Antibody Recognition of a Solanaceae GDSL Esterase/Lipase

The starting design was an antibody Fv set against a largely helical surface of a GDSL esterase/lipase At5g03980-like protein from Solanaceae. The structures were predicted, and all binding outcomes were computed from their interfaces rather than measured.

Target sequence, possibly a single domain: NKVLQKAIVFMVQSGFNDYKYSLLHTESISEVSKLVPDVVETIKSSIEQLIKDAEAKHFVVSGIIPIGCLPGFRTMFPDNSRKIQCHKGLNFFATLHNDHLWQALEELRLMFPEVEIIYADYFKAFMTILRNHAFLGFKTK

Starting Fv: VH: QVQLQESGPGLVKPSETLSLTCAVSGHSISDLYLWGWIRQPPGRGLEWIGSIYLDIFTRTNPSLKSRATISVDTSKNQFSLKLNSVTAADTAVYYCAREEFSERMLTYWGQGTLVTVSS VL: DIQLTQSPSFLSASVGDRVTIICRASQGIDYFLAWYQQKPGKAPKLLIYAADILESGVPSRFSGSGSGTEFTLTISSLQPEDFATYYCQQSDIPSWTFGQGTKVEIK

Modelled complex:
Amino acid sequence: NKVLQKAIVFMVQSGFNDYKYSLLHTESISEVSKLVPDVVETIKSSIEQLIKDAEAKHFVVSGIIPIGCLPGFRTMFPDNSRKIQCHKGLNFFATLHNDHLWQALEELRLMFPEVEIIYADYFKAFMTILRNHAFLGFKTK
Amino acid sequence: QVQLQESGPGLVKPSETLSLTCAVSGHSISDLYLWGWIRQPPGRGLEWIGSIYLDIFTRTNPSLKSRATISVDTSKNQFSLKLNSVTAADTAVYYCAREEFSERMLTYWGQGTLVTVSS
Amino acid sequence: DIQLTQSPSFLSASVGDRVTIICRASQGIDYFLAWYQQKPGKAPKLLIYAADILESGVPSRFSGSGSGTEFTLTISSLQPEDFATYYCQQSDIPSWTFGQGTKVEIK
Repeated sequence: NKVLQKAIVFMVQSGFNDYKYSLLHTESISEVSKLVPDVVETIKSSIEQLIKDAEAKHFVVSGIIPIGCLPGFRTMFPDNSRKIQCHKGLNFFATLHNDHLWQALEELRLMFPEVEIIYADYFKAFMTILRNHAFLGFKTK
Repeated sequence: QVQLQESGPGLVKPSETLSLTCAVSGHSISDLYLWGWIRQPPGRGLEWIGSIYLDIFTRTNPSLKSRATISVDTSKNQFSLKLNSVTAADTAVYYCAREEFSERMLTYWGQGTLVTVSS
Repeated sequence: DIQLTQSPSFLSASVGDRVTIICRASQGIDYFLAWYQQKPGKAPKLLIYAADILESGVPSRFSGSGSGTEFTLTISSLQPEDFATYYCQQSDIPSWTFGQGTKVEIK
């Protein structure tokens, strides 16, 4: 079935719901981090299946955002507008997921060289906006 | 306060395996940081070898990926480097360090240990 | 890999001088650059991260600037303890890479 040959498949924040249950049920961040290899493998397998079974050729796959920088989890320092203290554990977790995802996407690019896979680095984008927002004098809500 | 201390043989013969251990004190290796190895040949610059988080994630410099293995022993609060098939080009001071996940800077370094590869 | 080129590679200066070291990246790395100081026989010490943020405990005479492909470390008034080798390090794209170093010596 060639349903997706010309479509762009968007996979935004994929895997986050897989972690949500563990995060809500008071497991430590280090314990939730143990789920990352399996969650990323599931994302990788889903992309592979779409390539093989639906002949998808174009993917945009996002990393997760810096959860620790969401309102309620961060601290801004008054004397250094570029120094933002986000929740370290939550951002460690997000970074670990994104690092695994990056590597999985590189493996897919090698396996399927005619398939276009674009990684959308939402973590970096969010951090850049947050850093420049403080520089430009905007207030964060 | 976090302290890191490298240990291992200072002399390794060509073609053999270089093995180093970094003991971490003042902090649990299971905390949410990556733990890295960096080397510096005598009179030369710094080269990142790789970083590890427990048995969950490892990243290794592509130039060394076929020869380098990084591992963690949480019961001893230590992490280790093995570099196979060494040559004189692997002679260097080897450092262990704690890698911050944010901006990936290296905040705490061991004192370094010189490993010489020589017959 | 991203190559970092520092200039100058060697610099001779006097106490009190303003010292400027440049790090140039082979491609854009946004603000993901750190500066380290290394004295002979010692491990490197982090000075600046995220291009322009001073690490805790680092004297205010050190400052960083830049983004994208060109970054600068400035020492506003060189002190005797500042004679060392300085390295930049990029942390935007794996593998983490370092510049070749800039040795600052007394004139």

Antibody residues are marked HC (heavy chain) or LC (light chain), and unmarked residues belong to the target. Numbering runs sequentially along each chain.

The heavy chain covered the helix running through Phe92, Leu96 and Asp99. HC Leu32, Leu34, Tyr53 and Phe101 gathered around Phe92 of the target, while HC Phe57 lay farther along the helix. HC Arg59 and HC Arg104 formed salt bridges with Asp99. The light chain met a more basic patch, where LC Asp92 paired with Lys124 and LC Asp52 with Arg82 and Arg131. This design served as the first lead.

(1) Replacement of HC tyrosine 33 to asparagine, in CDR-H1, was predicted to diminish binding. Both side chains only grazed Phe92, so direct contacts did not explain the loss. The ring may have helped support the loop. The starting design remained the current lead.

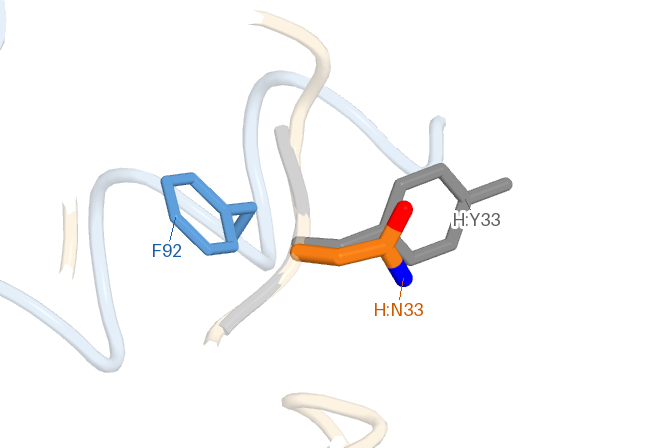
HC tyrosine 33 to asparagine beside Phe92, with the old side chain gray, the new one orange and target residues blue. Only one of the repeated predictions is pictured each time, with dashes for its possible hydrogen bonds; the text follows the consensus of the predictions, so the two can differ.

(2) With LC phenylalanine 32 to tyrosine, in CDR-L1, predicted affinity rose. Both rings packed against Lys124, and no new hydrogen bond appeared. The hydroxyl may have suited the polar surroundings of the lysine while the ring kept its hold on the aliphatic stem. This variant became the current lead.

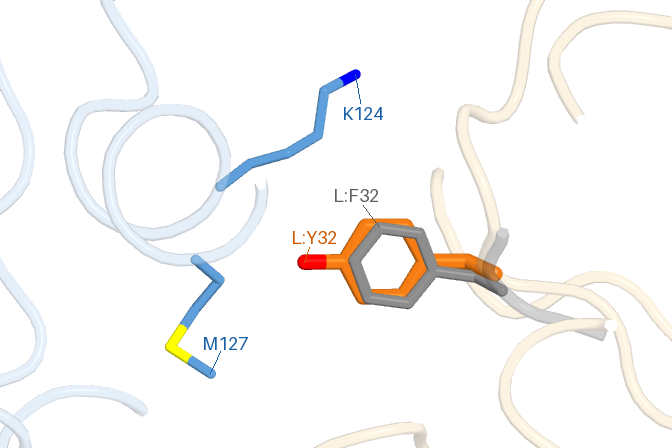
LC phenylalanine 32 to tyrosine, with Lys124 and Met127.

(3) The neighboring replacement, LC tyrosine 31 to leucine, was computed to be unfavorable. Tyrosine had rested against Arg131, whereas leucine found no stable partner. Arg131 also exchanged its salt bridge to LC Asp52 for one to HC Glu103. An aromatic face probably accommodated the arginine better than a branched aliphatic group could, and tyrosine was retained.

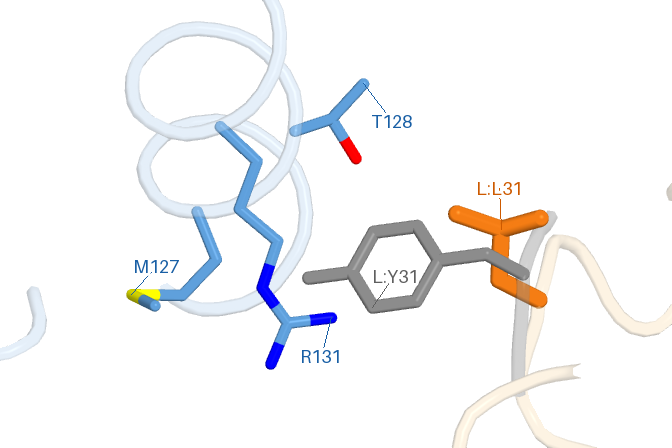
LC tyrosine 31 to leucine, with Met127, Thr128 and Arg131.

(4) The modelled interaction became much weaker with HC tyrosine 53 to methionine, in CDR-H2. Tyrosine had packed against Phe92 and Leu96, but the variant could not be placed reliably on the target. The rigid ring may have supplied a shape that a flexible chain could not reproduce. The current lead stood.

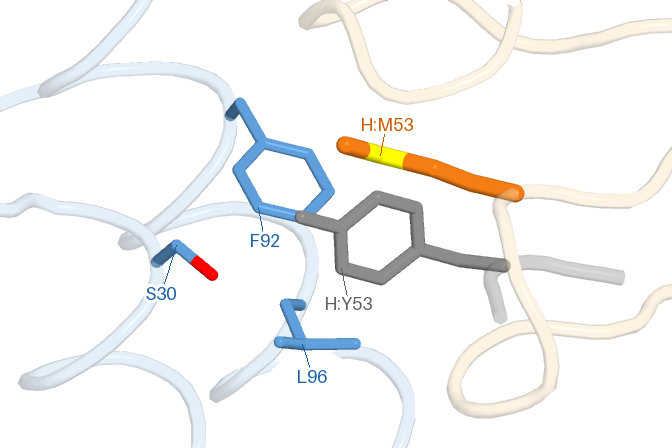
HC tyrosine 53 to methionine, with Ser30, Phe92 and Leu96.

(5) For HC arginine 104 to glutamate, in CDR-H3, predicted affinity fell sharply. The salt bridge with Asp99 disappeared, and glutamate made only glancing contact with Lys88. Reversing the charge near an acidic residue probably introduced repulsion as well as removing attraction. Arginine was kept.

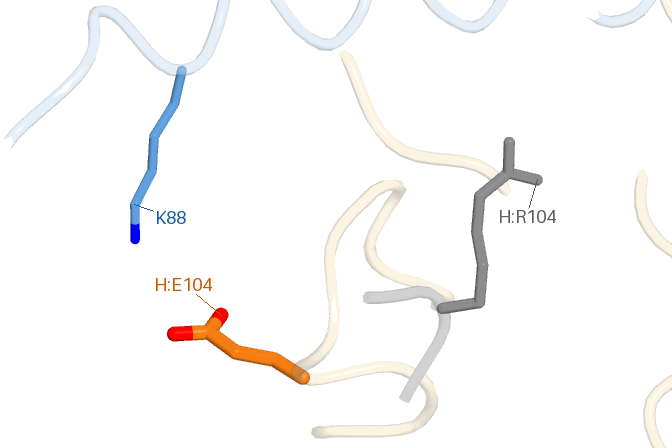
HC arginine 104 to glutamate near Lys88, with the old binder laid onto the new pose.

(6) Changing LC aspartate 92 to threonine, in CDR-L3, left predicted binding about the same. Threonine lost the salt bridge to Lys124 and made no lasting contact, but LC Asp30 took over the pairing. HC Glu100 gained a salt bridge to Lys88, and HC Ser102 packed on Asn91. Meanwhile, HC Arg104 lost its bridge to Asp99, HC Arg59 its packing there, and HC Phe57 its contact with Gln103. These shifts apparently balanced out, and the replacement was not adopted.

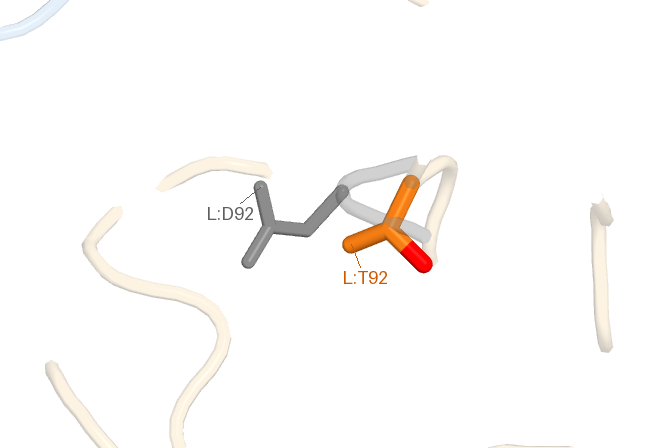
LC aspartate 92 to threonine, with the old binder laid onto the new pose and no target residue close enough to be drawn.

(7) HC phenylalanine 101 to leucine, in CDR-H3, was computed to be roughly neutral. Leucine preserved the packing on Phe92 and Thr95, gave up Lys88 and Asn91, and reached Leu96. Hydrophobic bulk seemed sufficient here, even without a ring. The current lead kept phenylalanine.

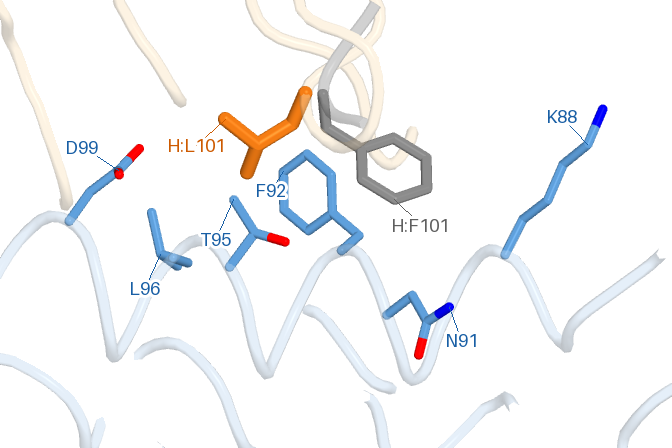
HC phenylalanine 101 to leucine, with Lys88, Asn91, Phe92, Thr95, Leu96 and Asp99.

(8) HC tyrosine 53 to arginine was predicted to diminish binding greatly. Arginine packed on Thr95 and Leu96, hydrogen-bonded to Thr95 and formed a salt bridge with Asp99, but it lost the contact with Phe92. The new polar bonds apparently could not make up for the ring, whose loss had also been costly with methionine. Tyrosine stayed.

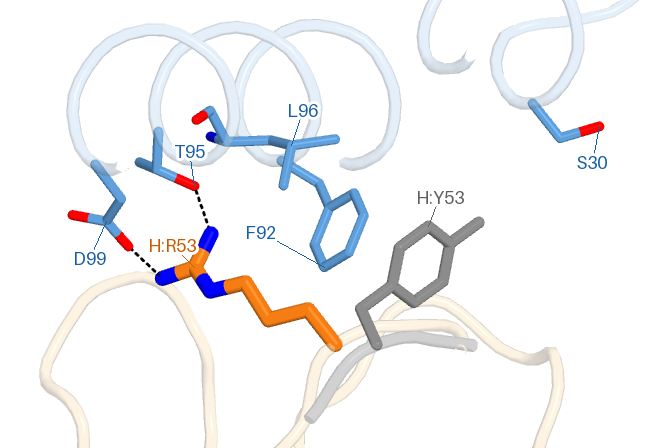
HC tyrosine 53 to arginine, with Ser30, Phe92, Thr95, Leu96 and Asp99.

(9) Replacement of HC tyrosine 53 to leucine was computed to be strongly unfavorable. In place of the packing on Phe92 and Leu96, the prediction gave no trustworthy arrangement of the complex. Leucine had sufficed at HC position 101, but hydrophobicity alone seemed inadequate here. The current lead was unchanged.

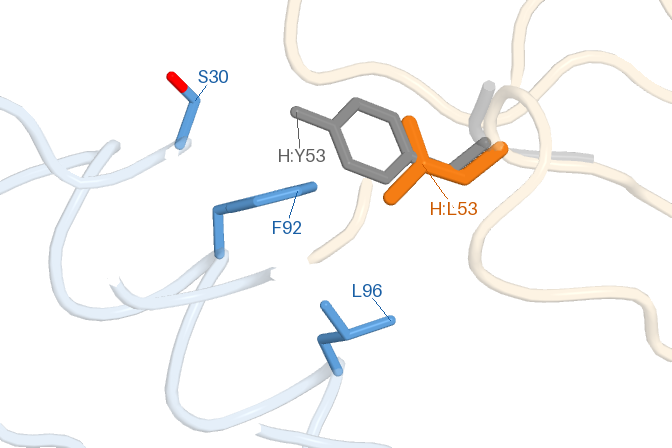
HC tyrosine 53 to leucine, with Ser30, Phe92 and Leu96.

(10) LC aspartate 92 to tyrosine was predicted to boost binding. The salt bridge to Lys124 gave way to packing against that lysine and a hydrogen bond involving the backbone. Together with the threonine variant, this suggested that the negative charge was dispensable and that a broad ring made better use of the site. The variant became the current lead, carrying tyrosines at LC positions 32 and 92.

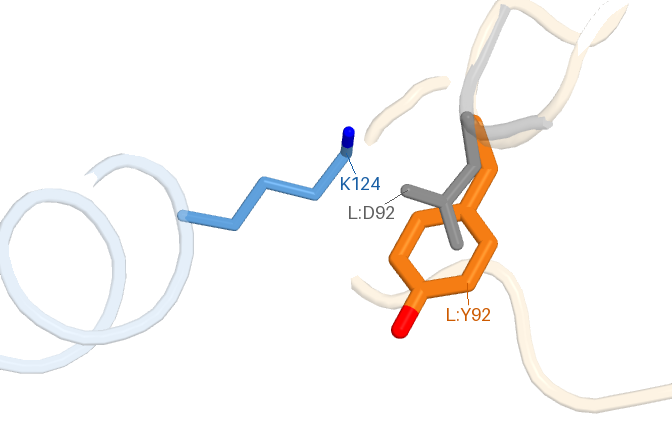
LC aspartate 92 to tyrosine, with Lys124.

(11) Predicted affinity fell with LC serine 95 to histidine, in CDR-L3. Serine had made no persistent contact, whereas histidine packed on Trp102. However, HC Arg59 lost its packing on Asp99. The larger side chain may have disturbed the neighboring interface by more than its new contact was worth, and serine was retained.

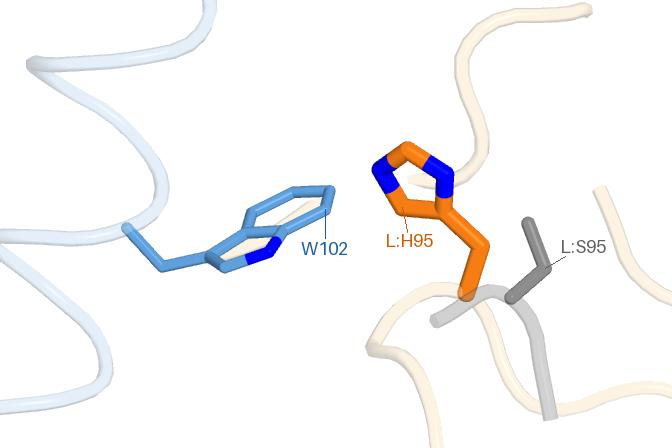
LC serine 95 to histidine, with Trp102.

(12) With HC phenylalanine 57 to leucine, in CDR-H2, the modelled interaction weakened. Leucine still touched Leu96, Asp99 and His100 but no longer reached Gln103. The larger, flatter phenylalanine probably covered this stretch of helix more fully, and it remained in the current lead.

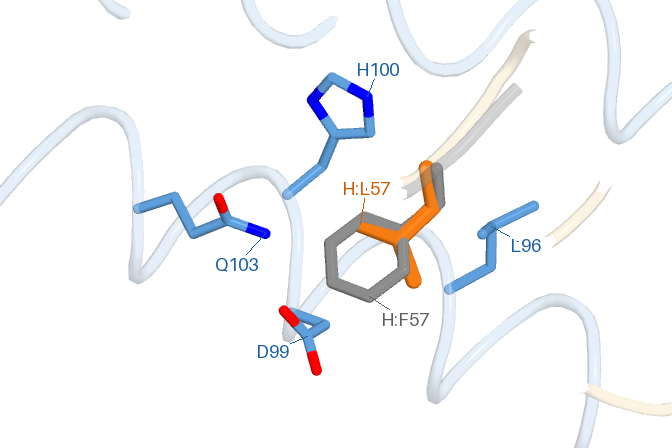
HC phenylalanine 57 to leucine, with Leu96, Asp99, His100 and Gln103.

(13) LC tyrosine 92 to leucine produced a large fall in predicted affinity. Leucine kept both the packing and the backbone hydrogen bond with Lys124, so the local contacts offered little explanation. Farther away, HC Phe57 lost Gln103 and HC Arg59 lost its packing on Asp99, although both losses had been tolerated in the threonine variant. Tyrosine may simply have fitted the lysine better, and it was kept.

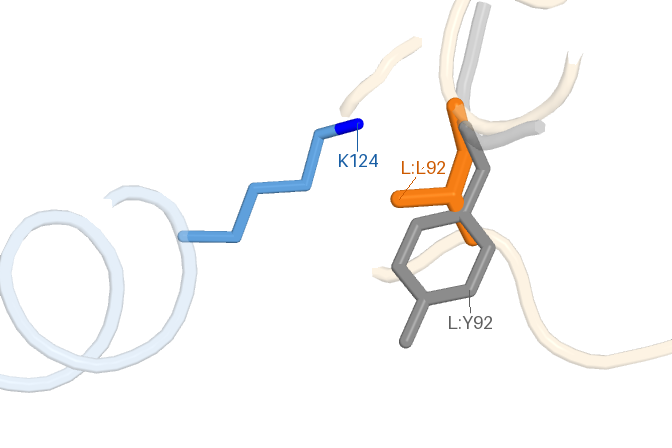
LC tyrosine 92 to leucine, with Lys124.

(14) Shortening HC leucine 32 to valine, in CDR-H1, was computed to be unfavorable. Valine maintained contact with Ile29 and Phe92 and added Gly89. Elsewhere, HC Arg59 shifted its packing from Asp99 to Gln103, which HC Phe57 no longer touched. The shorter, beta-branched side chain may have seated the heavy chain less well. The current lead retained leucine.

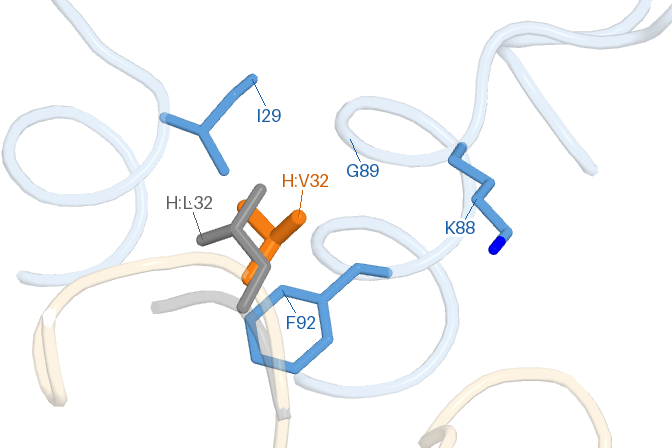
HC leucine 32 to valine, with Ile29, Lys88, Gly89 and Phe92.

(15) The modelled interaction grew stronger with LC proline 94 to serine, in CDR-L3. Proline had packed on Trp102, which serine only brushed. HC Leu32 gained packing on Ser30, HC Leu34 packed on Phe92, and HC Thr58 formed a backbone hydrogen bond with Gln103. Against this, HC Ile56 lost Ser33, and HC Arg59 lost its packing and salt bridge with Asp99. Removing the proline constraint may have let the Fv settle into a better overall fit. This variant became the current lead.

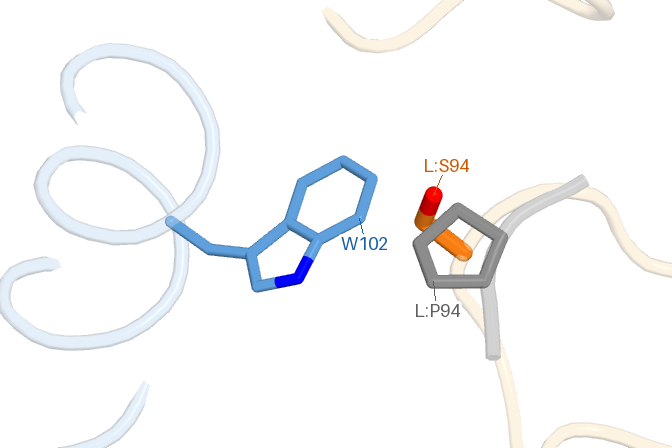
LC proline 94 to serine, with Trp102.

(16) HC tyrosine 53 to isoleucine was predicted to diminish binding severely. As with methionine and leucine, no dependable binding arrangement emerged to replace the tyrosine's packing on Phe92 and Leu96. The pattern pointed to a need for the ring, although no other aromatic residue was tested to separate its role from that of the hydroxyl. The current lead was retained.

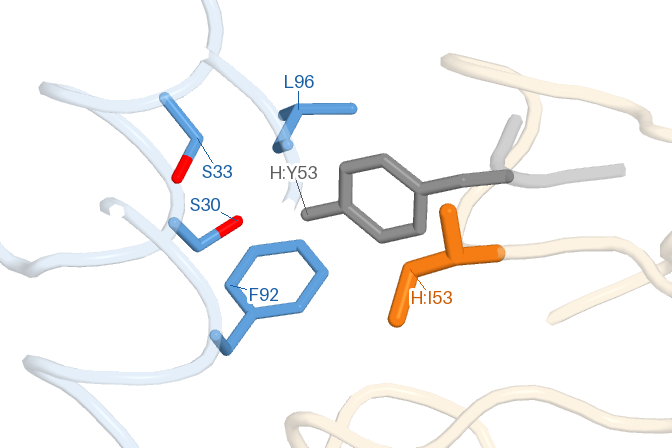
HC tyrosine 53 to isoleucine, with Ser30, Ser33, Phe92 and Leu96.

The best design overall was variant 15, which combined LC phenylalanine 32 to tyrosine, LC aspartate 92 to tyrosine and LC proline 94 to serine. Its interface was modelled with confidence, and its predicted binding was far stronger than that of the starting design.

Final Fv: VH: QVQLQESGPGLVKPSETLSLTCAVSGHSISDLYLWGWIRQPPGRGLEWIGSIYLDIFTRTNPSLKSRATISVDTSKNQFSLKLNSVTAADTAVYYCAREEFSERMLTYWGQGTLVTVSS VL: DIQLTQSPSFLSASVGDRVTIICRASQGIDYYLAWYQQKPGKAPKLLIYAADILESGVPSRFSGSGSGTEFTLTISSLQPEDFATYYCQQSYISSWTFGQGTKVEIK

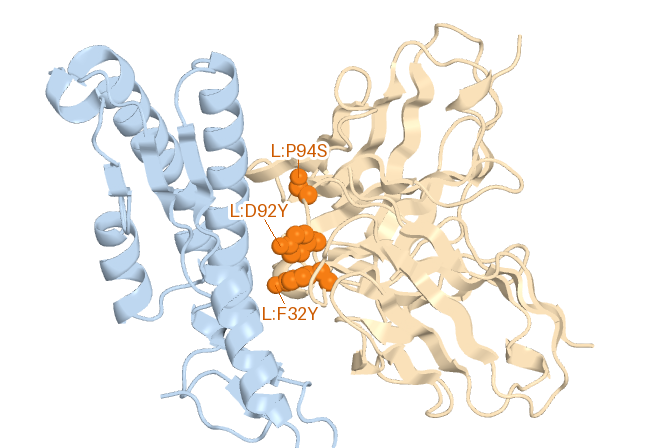
The final complex, with the target pale blue, the binder pale orange and side chains that differ from the start as orange spheres.

Across this target, the predictions favored aromatic and hydrophobic coverage of the helix bearing Phe92 and Leu96. Tyrosine at HC 53 was central, supported by phenylalanine at HC 57 and leucine at HC 32, while HC 101 accepted either phenylalanine or leucine. Arginine at HC 104 suited Asp99, and tyrosine was preferred at HC 33 despite little direct contact. On the basic patch, the predictions favored tyrosines at LC 32 and LC 92 against Lys124 and at LC 31 against Arg131, with small serines at LC 94 and LC 95 near Trp102. They disfavored a negative charge at HC 104, histidine at LC 95, and non-aromatic replacements for the rings at HC 53, HC 57, LC 31 and LC 92, even where these offered a new salt bridge or preserved the old contacts.